Engineer: I'll start with the two sequences. The target is trafficking particle complex subunit 6B from the rotifer *Brachionus plicatilis*, possibly one domain of it.

Target: MVPDTYRFTDEIGIMKYVCKELWTSMFSKQIDNLRTNNSGIFVLQDNNFKILSQISDDPNSATTLYYVSFICGMLKGVVSNLGYPNTVTFDIKSTPCCKFQINMSSALVKSSK

The binder is an antibody Fv, with VH and VL numbered sequentially along each chain as shown.

Starting design: VH: EVQLVESGGGLVQPGGSLRLSCAASGFTLNYYNIHWVRQAPGKGLEWVASIQYLLDNAYYADSVKGRFTISADTSKNTAYLQMNSLRAEDTAVYYCAREDSDPPLTPAYWGQGTLVTVSS VL: DIQMTQSPSSLSASVGDRVTITCRASQSIVDELAWYQQKPGKAPKLLIYSASSLLSGVPSRFSGSRSGTDFTLTISSLQPEDFATYYCQQEFSNPRTFGQGTKVEIK

Predicted structure:
């Protein structure tokens, strides 16, 4: 999904790719909001997350957990393969809104040296 | 400390143009979402535009779409609102606002506002 | 566009009164609603985010709640500094619409 000529110079470039090109290829839409705390934590918000719209409204169902956990693992893998060790968590307060938190804090400390 | 200072307001005739500036200090502009909100004299608040610099996205109220352009110059740590084809109903105090860096991620830092008056 | 219907447009109250202001969203916005206070000649001041979360430094007499698409700002015991205009804003989707405001005046 990453074009051969596309180059990422920093974590912001990677997050822009994830939120726009990658999300569009997977879900036919972009992330609705990207926010950061200036310390390597990024929050990606999807206000109408397709998977949650297509399954039960119960955010704690095993089916919901399986699908969202798979997406977290994929995000972790993509960002790690682009050179940034990270962790990914999610938060579902009300369906179909889902927030993904990508924490690259330790990678940015090492990278700045 | 976080500060936002708007400038560039003034008197302009209908059909004219103005560029508003929102000079930021105490933070680096390009990591934050910036909003423009306006208030006509004696009226309520109206959201005008926002820029999500991290995503290269800009959004506009229908009342200004096609006439206003939000932008940022990170080298000057300043956001801009270019206003073209101005109308009498654009007369308002214009505020810029920054979202908080931690939750709530809601506009929590506001400038003092700059007045735009559109009249012949 | 999501319309925010705020009521009342104005109210008169005395110091110590319990004041309730409501906003209704024209469609679901989950809990993506903020409440602002504005005094004449000043920029708006954020009080509450995510429908019910109080911003640090805001007095605990302010509270927010949600029931479906109905949102409420409550001031449990009105103080002299609380006479202002209050606005709700939905932050779920663009355009980020405001309610028309509620002016709280001294009786």
């Amino acid at each position: 999904m990453v074009p051969d000529t596309y180059r990422f110079t920093d974590e912001i470039g990677i997050m822009k790719y994830v939120c726009k090109e990658l999300w569009t290829s997977m879900f036919s839409k972009q992330i609705d909001n990207l926010r950061t705390n200036n310390s390597g934590i990024f929050v990606l918000q999807d206000n109408n997350f397709k998977i949650l719209s297509q399954i039960s409204d119960d955010p704690n169902s095993a089916t919901t957990l399986y699908y969202v956990s798979f997406i977290c693992g994929m995000l972790k893998g993509v960002v790690s393969n682009l050179g940034y060790p990270n962790t990914v968590t999610f938060d579902i307060k009300s369906t179909p809104c889902c927030k993904f938190q990508i924490n690259m804090s330790s990678a940015l400390v090492k990278s700045s040296k | 400390e976080v500060q936002l200072v708007e400038s560039g307001g003034g008197l302009v005739q209908p059909g004219g143009s103005l560029r508003l500036s929102c000079a930021a200090s105490g933070f680096t502009l390009n990591y934050y979402n910036i909003h423009w909100v306006r208030q006509a004299p004696g009226k309520g608040l109206e959201w005008v535009a926002s820029i999500q610099y991290l995503l290269d996205n800009a959004y506009y109220a229908d009342s200004v779409k096609g006439r206003f352009t939000i932008s940022a110059d990170t080298s000057k740590n300043t956001a801009y609102l270019q206003m073209n084809s101005l109308r009498a109903e654009d007369t308002a105090v214009y505020y810029c606002a920054r979202e908080d860096s931690d939750p709530p991620l809601t506009p929590a830092y506001w400038g003092q506002g700059t007045l735009v008056t559109v009249s012949s | 566009d999501i319309q925010m219907t705020q009521s009342p447009s104005s109210l008169s109250a005395s110091v110590g009164d319990r004041v309730t202001i409501t906003c209704r969203a024209s469609q679901s916005i989950v809990d993506e609603l903020a409440w602002y206070q504005q005094k004449p000649g000043k920029a708006p001041k954020l009080l509450i985010y995510s429908a019910s979360s109080l911003l640090s430094g805001v007095p605990s007499r302010f509270s927010g709640s949600r029931s479906g698409t109905d949102f409420t700002l409550t001031i449990s015991s009105l103080q002299p500094e609380d006479f202002a205009t209050y606005y709700c804003q939905q932050e779920f989707s663009n355009p980020r619409t405001f309610g028309q405001g509620t002016k709280v005046e001294i009786k």

Where on the target does the binder sit?

Analyst: On a patch with three parts. Helical residues Ile12, Lys16, Cys19 and Lys20 lie beside strand residues Asp32 to Thr36 and Gln45, with loop residues Gln30, Ile31, Asn38, Asn47 and Ser94 to Cys97 around them. It mixes greasy spots, positive charge and exposed polar backbone. Every structure and binding effect discussed here is computed, not measured.

Engineer: The first round is a single substitution in CDR-L1, VL E32F. It swaps a negative charge for an aromatic ring. What happens?

Analyst: Predicted binding is stronger, and E32F is carried forward. The starting design has no confidently modelled pose, so the old contacts of VL Glu32 are unknown. VL Phe32 packs against target Gln45, Asn47 and Cys97. Probably an uncharged, flat ring suits this surface better than a carboxylate.

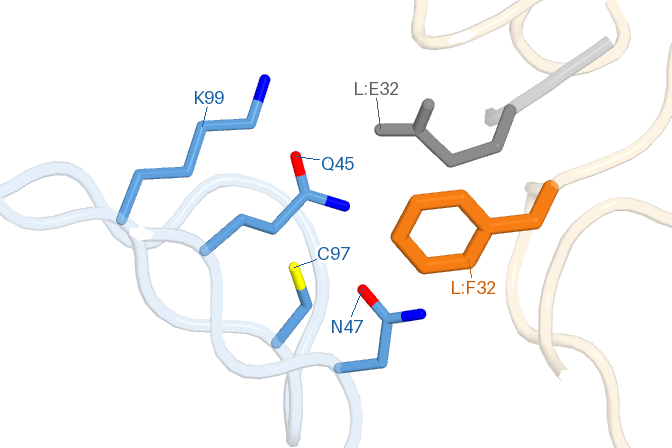
Close-up of VL E32F, with the old side chain in gray, the new one in orange and target residues Gln45, Asn47, Cys97 and Lys99 in blue. Here and below, any dashes link polar atoms that lie close in one sampled model; the description keeps to bonds found in a majority of the models.

Engineer: The next round combines three substitutions: VH Q52S in CDR-H2, VH L105G in CDR-H3 and VL F32Y in CDR-L1. How does the set fare?

Analyst: It is predicted to be strongly deleterious, so the working design stays as it was. In that design, the VH Gln52 side chain hydrogen-bonds to target Asn33 and to the backbone of target Asp32. VH Leu105 packs on target Asn33 and Arg35, and VL Phe32 holds its place by Gln45, Asn47 and Cys97. The variant has no reliable pose, so its new contacts can't be read. Serine is shorter than glutamine and may not reach as far, but the round can't say which change does the harm.

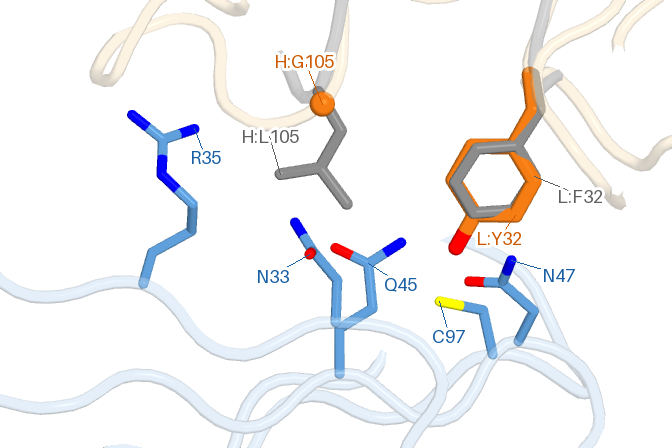
Close-up of VL F32Y and VH L105G, the variant laid onto the earlier design's pose, with target residues Asn33, Arg35, Gln45, Asn47 and Cys97.

Engineer: Now VH Y31N, alone in CDR-H1. A large aromatic becomes a small polar side chain.

Analyst: This one is predicted to be neutral, and the working design keeps its tyrosine. VH Tyr31 packs on target Ile12, Thr36 and Asn38. VH Asn31 touches only Thr36, but its side chain also hydrogen-bonds to that residue's backbone. Some contacts between VL Phe92 and target Asn47 disappear as well. The new polar bond may offset the lost packing.

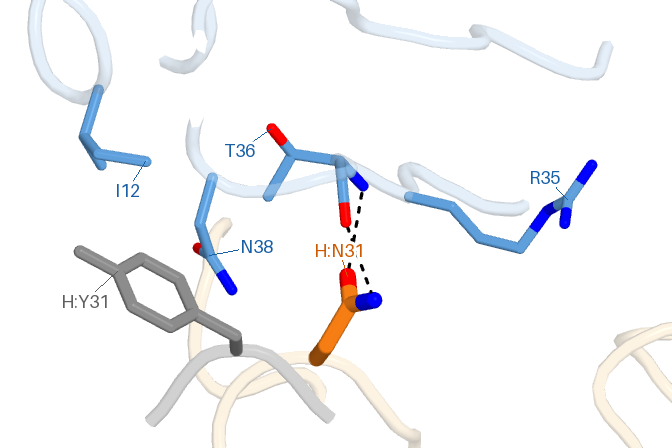
Close-up of VH Y31N, with target residues Ile12, Arg35, Thr36 and Asn38.

Engineer: VH L105A comes next, a lone substitution in CDR-H3 that trims a side chain to a methyl group.

Analyst: It comes out ahead in the prediction, and the working design now carries Ala105. That may surprise, because VH Leu105 packs on target Asn33 and Arg35, while Ala105 only grazes them. Perhaps a bulky greasy side chain gains little beside a polar and a charged residue. So losing leucine's packing here is not harmful in itself, though that doesn't clear glycine, which was tried only in company.

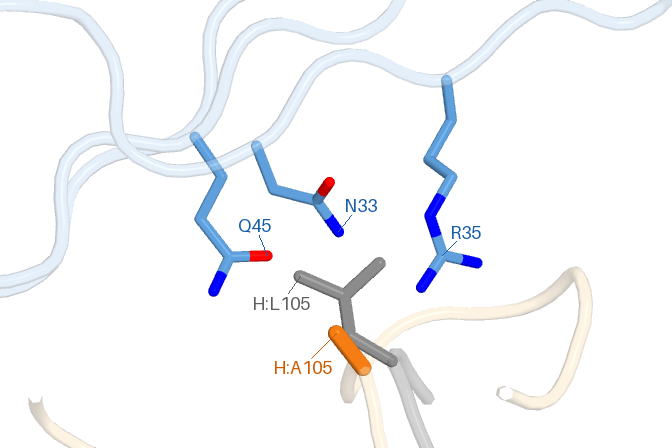
Close-up of VH L105A, with target residues Asn33, Arg35 and Gln45.

Engineer: Two substitutions follow: VH L55R in CDR-H2 and VH P103D in CDR-H3. Each brings in a charge.

Analyst: Together they are predicted to diminish binding by a large margin, and neither is kept. VH Leu55 packs on target Cys19 and Leu34, and its backbone hydrogen-bonds to target Lys20. VH Pro103 makes only slight contact with target Lys99. No dependable pose emerges for the variant. A likely problem is arginine's positive charge arriving close to target lysines, but the effect of P103D can't be separated from it.

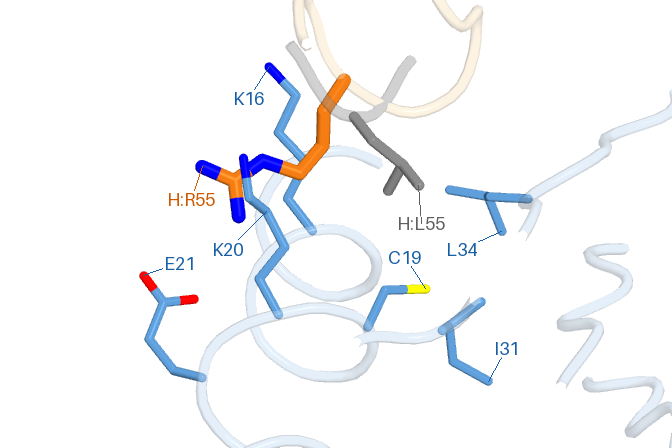
Close-up of VH L55R, the variant laid onto the earlier design's pose, with target residues Lys16, Cys19, Lys20, Glu21, Ile31 and Leu34.

Engineer: The neighbouring position is next, with VH D56H on its own in CDR-H2. What does histidine do there?

Analyst: Predicted binding is far weaker, and the working design keeps Asp56. That aspartate forms a salt bridge with target Lys16. With histidine, the model no longer settles on a clear pose. The simplest inference is charge: histidine carries no negative charge to pair with the lysine. Since nothing else changes, the loss belongs to this substitution.

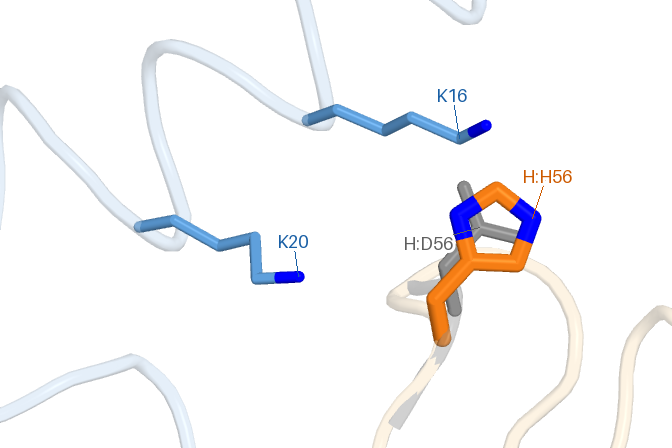
Close-up of VH D56H, with target residues Lys16 and Lys20.

Engineer: Then a pair in VH: N30K in CDR-H1 and S101N in CDR-H3.

Analyst: The pair is predicted to boost binding, and both join the working design. Residue 30 has no steady target contact before or after. At 101, the backbone hydrogen bond to target Arg35 persists, and the asparagine side chain adds one to the backbone of target Thr36. Elsewhere, VH Glu99 gains a hydrogen bond to target Asn33, while VH Tyr31 loses one to Asn38 and the backbone of VH Asp100 loses one to Arg35. Asparagine's polar amide plausibly suits the exposed strand backbone, but N30K may contribute too.

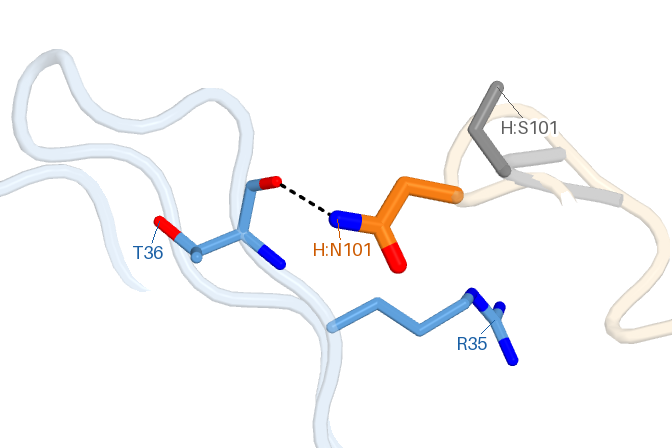
Close-up of VH S101N, with target residues Arg35 and Thr36.

Engineer: Position 56 returns with VH D56W, this time alongside VL V30Q in CDR-L1.

Analyst: The pair falls far behind in the prediction and is dropped. VH Asp56 packs on target Lys16 as well as pairing with its charge, and VL Val30 packs on target Ser94. The variant's placement is too uncertain to show what replaces them. Tryptophan, like histidine, lacks the negative charge, which fits the earlier result. The share due to V30Q remains unknown.

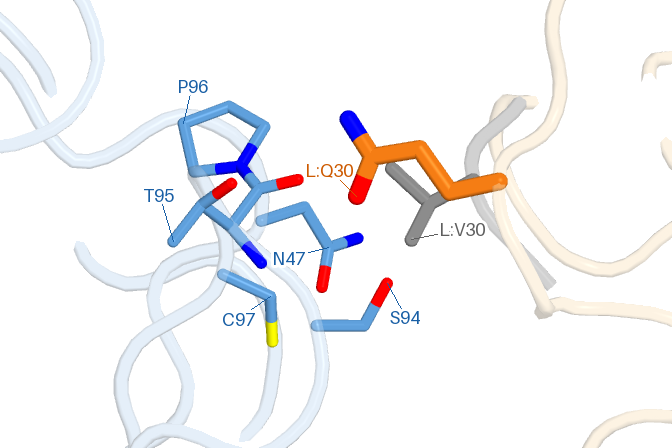
Close-up of VL V30Q, with target residues Asn47, Ser94, Thr95, Pro96 and Cys97.

Engineer: Three substitutions now: VH Y53L in CDR-H2, VL I29V in CDR-L1 and VL F92L in CDR-L3.

Analyst: As a set they are predicted to be beneficial, and all three are carried forward. The contacts don't explain why. VH residue 53 and VL residue 29 have no steady target contact in either version. At VL 92, leucine does what phenylalanine did, packing on target Asn47 and hydrogen-bonding to it through the backbone. All one can say is that leucine is an adequate stand-in for the ring there, and that the gain belongs to the set.

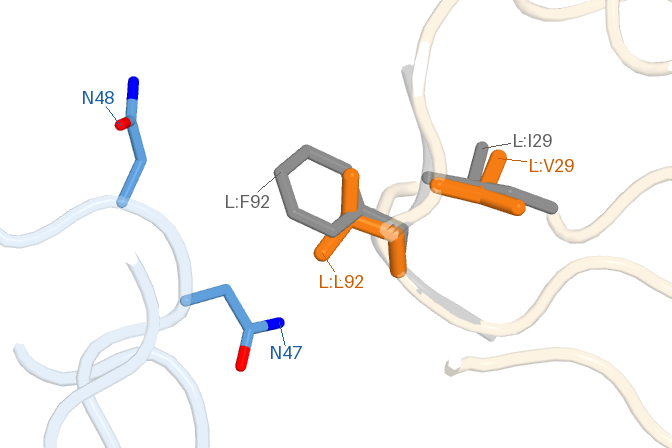
Close-up of VL F92L and VL I29V, with target residues Asn47 and Asn48.

Engineer: VH I34M in CDR-H1 and VH T106S in CDR-H3 come as a pair. Both are modest changes in side chain.

Analyst: No real difference is predicted, so the working design is unchanged. Neither position has a steady target contact, before or after. The backbone hydrogen bond from VH Asn101 to target Arg35 drops out of the model, with no visible penalty. Since both swaps keep the general character of the side chain, a flat result is unsurprising.

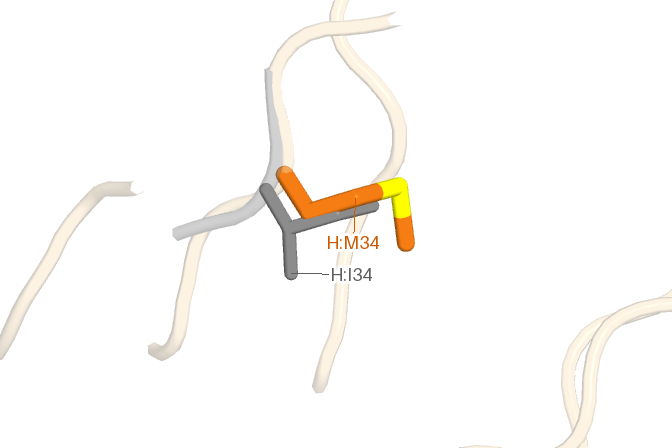
Close-up of VH I34M, with no target residue close enough to be drawn.

Engineer: Another threesome: VH Q52S in CDR-H2, VH P103F in CDR-H3 and VL V30S in CDR-L1.

Analyst: Predicted binding is much weaker, and none of the three is adopted. VH Gln52 hydrogen-bonds to the backbone of target Asp32; Ser52 has no steady contact. VH Phe103 only brushes target Arg35, where proline made no lasting contact. VL Val30 packs on target Ser94, whereas Ser30 touches Ser94 and Thr95 lightly. VL Phe32 also stops packing on Asn47. Serine's shorter reach at VH 52 is again a plausible factor, yet once more it has company.

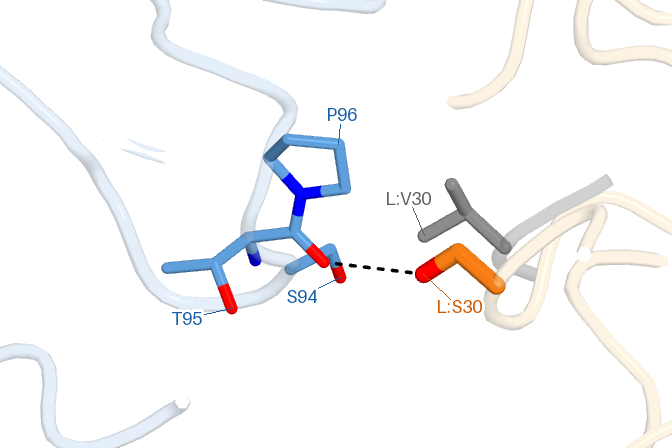
Close-up of VL V30S, with target residues Ser94, Thr95 and Pro96.

Engineer: VH P107M stands alone, near the end of CDR-H3. Proline gives way to a flexible side chain.

Analyst: It is predicted to be strongly deleterious, and Pro107 stays. Neither residue has a steady target contact. The backbone bond from VH Asn101 to target Arg35 is lost, but the I34M and T106S pair lost it without cost, so that hardly accounts for the drop. Proline does restrict the backbone, so it may help hold the loop's shape; the contacts themselves can't confirm this.

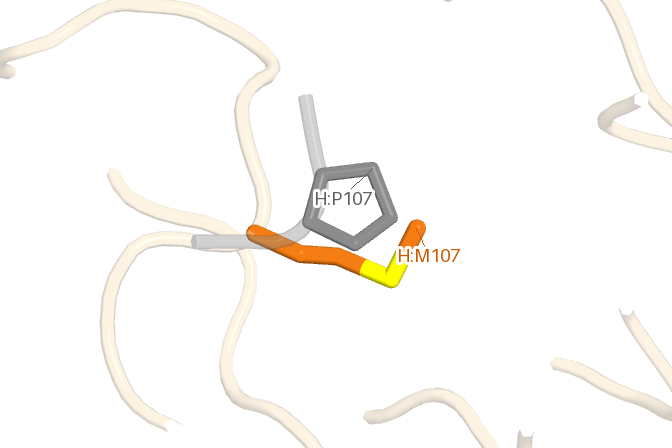
Close-up of VH P107M, with no target residue close enough to be drawn.

Engineer: Two conservative substitutions next: VH L54I in CDR-H2 and VH E99D in CDR-H3.

Analyst: The pair comes out behind in the prediction, plainly though not disastrously, and the working design stands. VH Leu54 packs on target Ile12 and Leu34; Ile54 keeps only Leu34. VH Glu99 lightly touches target Asn33, and the shorter aspartate has no steady contact. VL Val30 also shifts from target Ser94 to Pro96. Reduced greasy contact with Ile12 may matter, but the two changes are not separated.

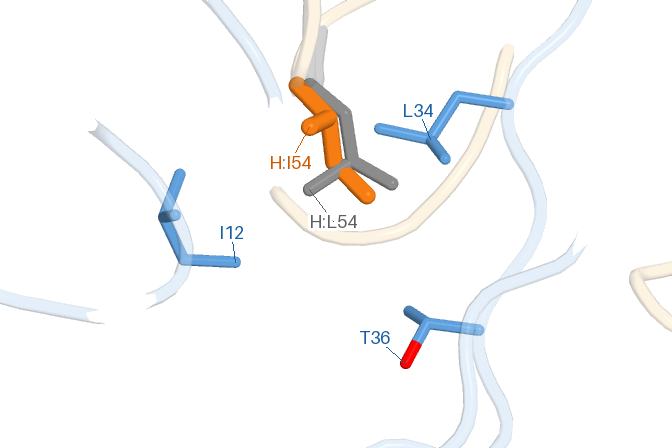
Close-up of VH L54I, with target residues Ile12, Leu34 and Thr36.

Engineer: Next are VH L55Y in CDR-H2, VL F32S in CDR-L1 and VL L92I in CDR-L3.

Analyst: Binding is predicted to diminish sharply, and the set is rejected. The whole pose shifts. VH Tyr55 packs on target Cys19, Lys20, Gln30 and Ile31, and its side chain hydrogen-bonds to the backbones of Cys19 and Ile31. Leucine's packing on target Leu34 is gone. VL Ser32 makes only faint contact, and VL Ile92 moves from Asn47 to Asn48 and Pro96. VH Gln52 loses its bond to Asp32. Small, polar serine can't replace the packing of a phenylalanine ring, which may be part of the cause; new contacts at VH 55 don't rescue the set.

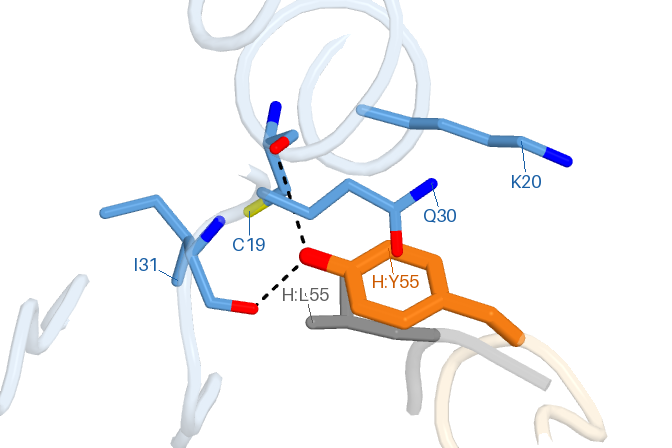
Close-up of VH L55Y, the old binder laid onto the new pose, with target residues Cys19, Lys20, Gln30 and Ile31.

Engineer: One more set: VH Y31D in CDR-H1, VH L55W in CDR-H2 and VL L92R in CDR-L3.

Analyst: This, too, is predicted to be far worse, and the working design holds. It relies on VH Tyr31 against target Ile12, Thr36 and Asn38, VH Leu55 against Cys19 and Leu34, and VL Leu92 against Asn47. The variant has no trustworthy pose, so the replacements can't be judged one by one. Putting charge where two packing side chains sat is a reasonable suspect, with the larger tryptophan another.

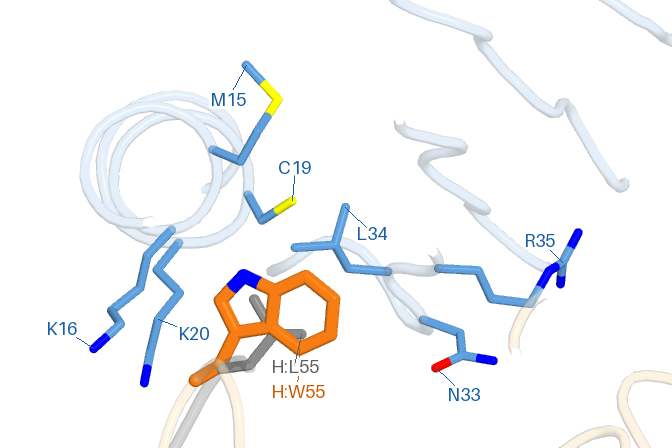
Close-up of VH L55W, the variant laid onto the earlier design's pose, with target residues Met15, Lys16, Cys19, Lys20, Asn33, Leu34 and Arg35.

Engineer: So which design finishes as the best?

Analyst: The one carrying VL E32F, I29V and F92L with VH N30K, Y53L, S101N and L105A. It is predicted to bind far better than the start, with moderate confidence in its interface.

Final design: VH: EVQLVESGGGLVQPGGSLRLSCAASGFTLKYYNIHWVRQAPGKGLEWVASIQLLLDNAYYADSVKGRFTISADTSKNTAYLQMNSLRAEDTAVYYCAREDNDPPATPAYWGQGTLVTVSS VL: DIQMTQSPSSLSASVGDRVTITCRASQSVVDFLAWYQQKPGKAPKLLIYSASSLLSGVPSRFSGSRSGTDFTLTISSLQPEDFATYYCQQELSNPRTFGQGTKVEIK

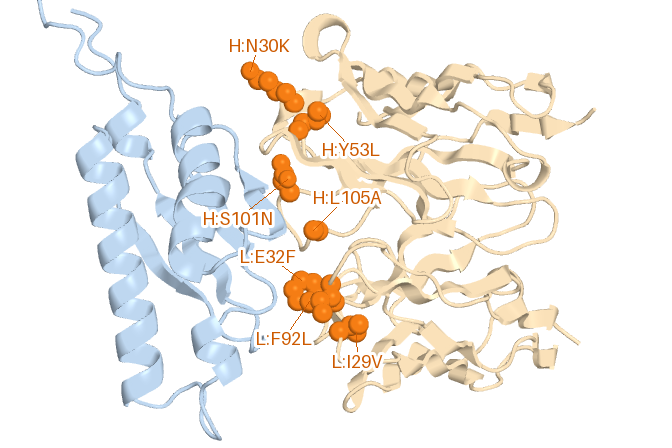
The whole final complex, with the target in pale blue, the binder in pale orange and the side chains that differ from the start as orange spheres.

Engineer: What does this target want from a binder?

Analyst: The predictions favor a greasy CDR-H2 tip with a negative charge beside it. VH Leu54 and Leu55 cover target Ile12, Cys19 and Leu34, and VH Asp56 pairs with Lys16. Keep that aspartate: histidine alone is costly. Leucine at 55 looks best, though arginine, tyrosine and tryptophan all failed in company.

Along the strand, polar side chains that reach the backbone seem to help: VH Gln52 at Asp32 and VH Asn101 at Thr36. Serine at 52 appears only in failing sets. VH 105 favors small alanine over leucine, and VH 31 accepts tyrosine or asparagine.

On the light chain, an aromatic Phe32 suits Gln45, Asn47 and Cys97, clearly better than glutamate. Leucine at 92 and valine at 30 are sensible choices, though their alternatives were never tested alone. Finally, avoid replacing VH Pro107 with methionine, even though it touches nothing: a position can matter to the prediction without contacting the target.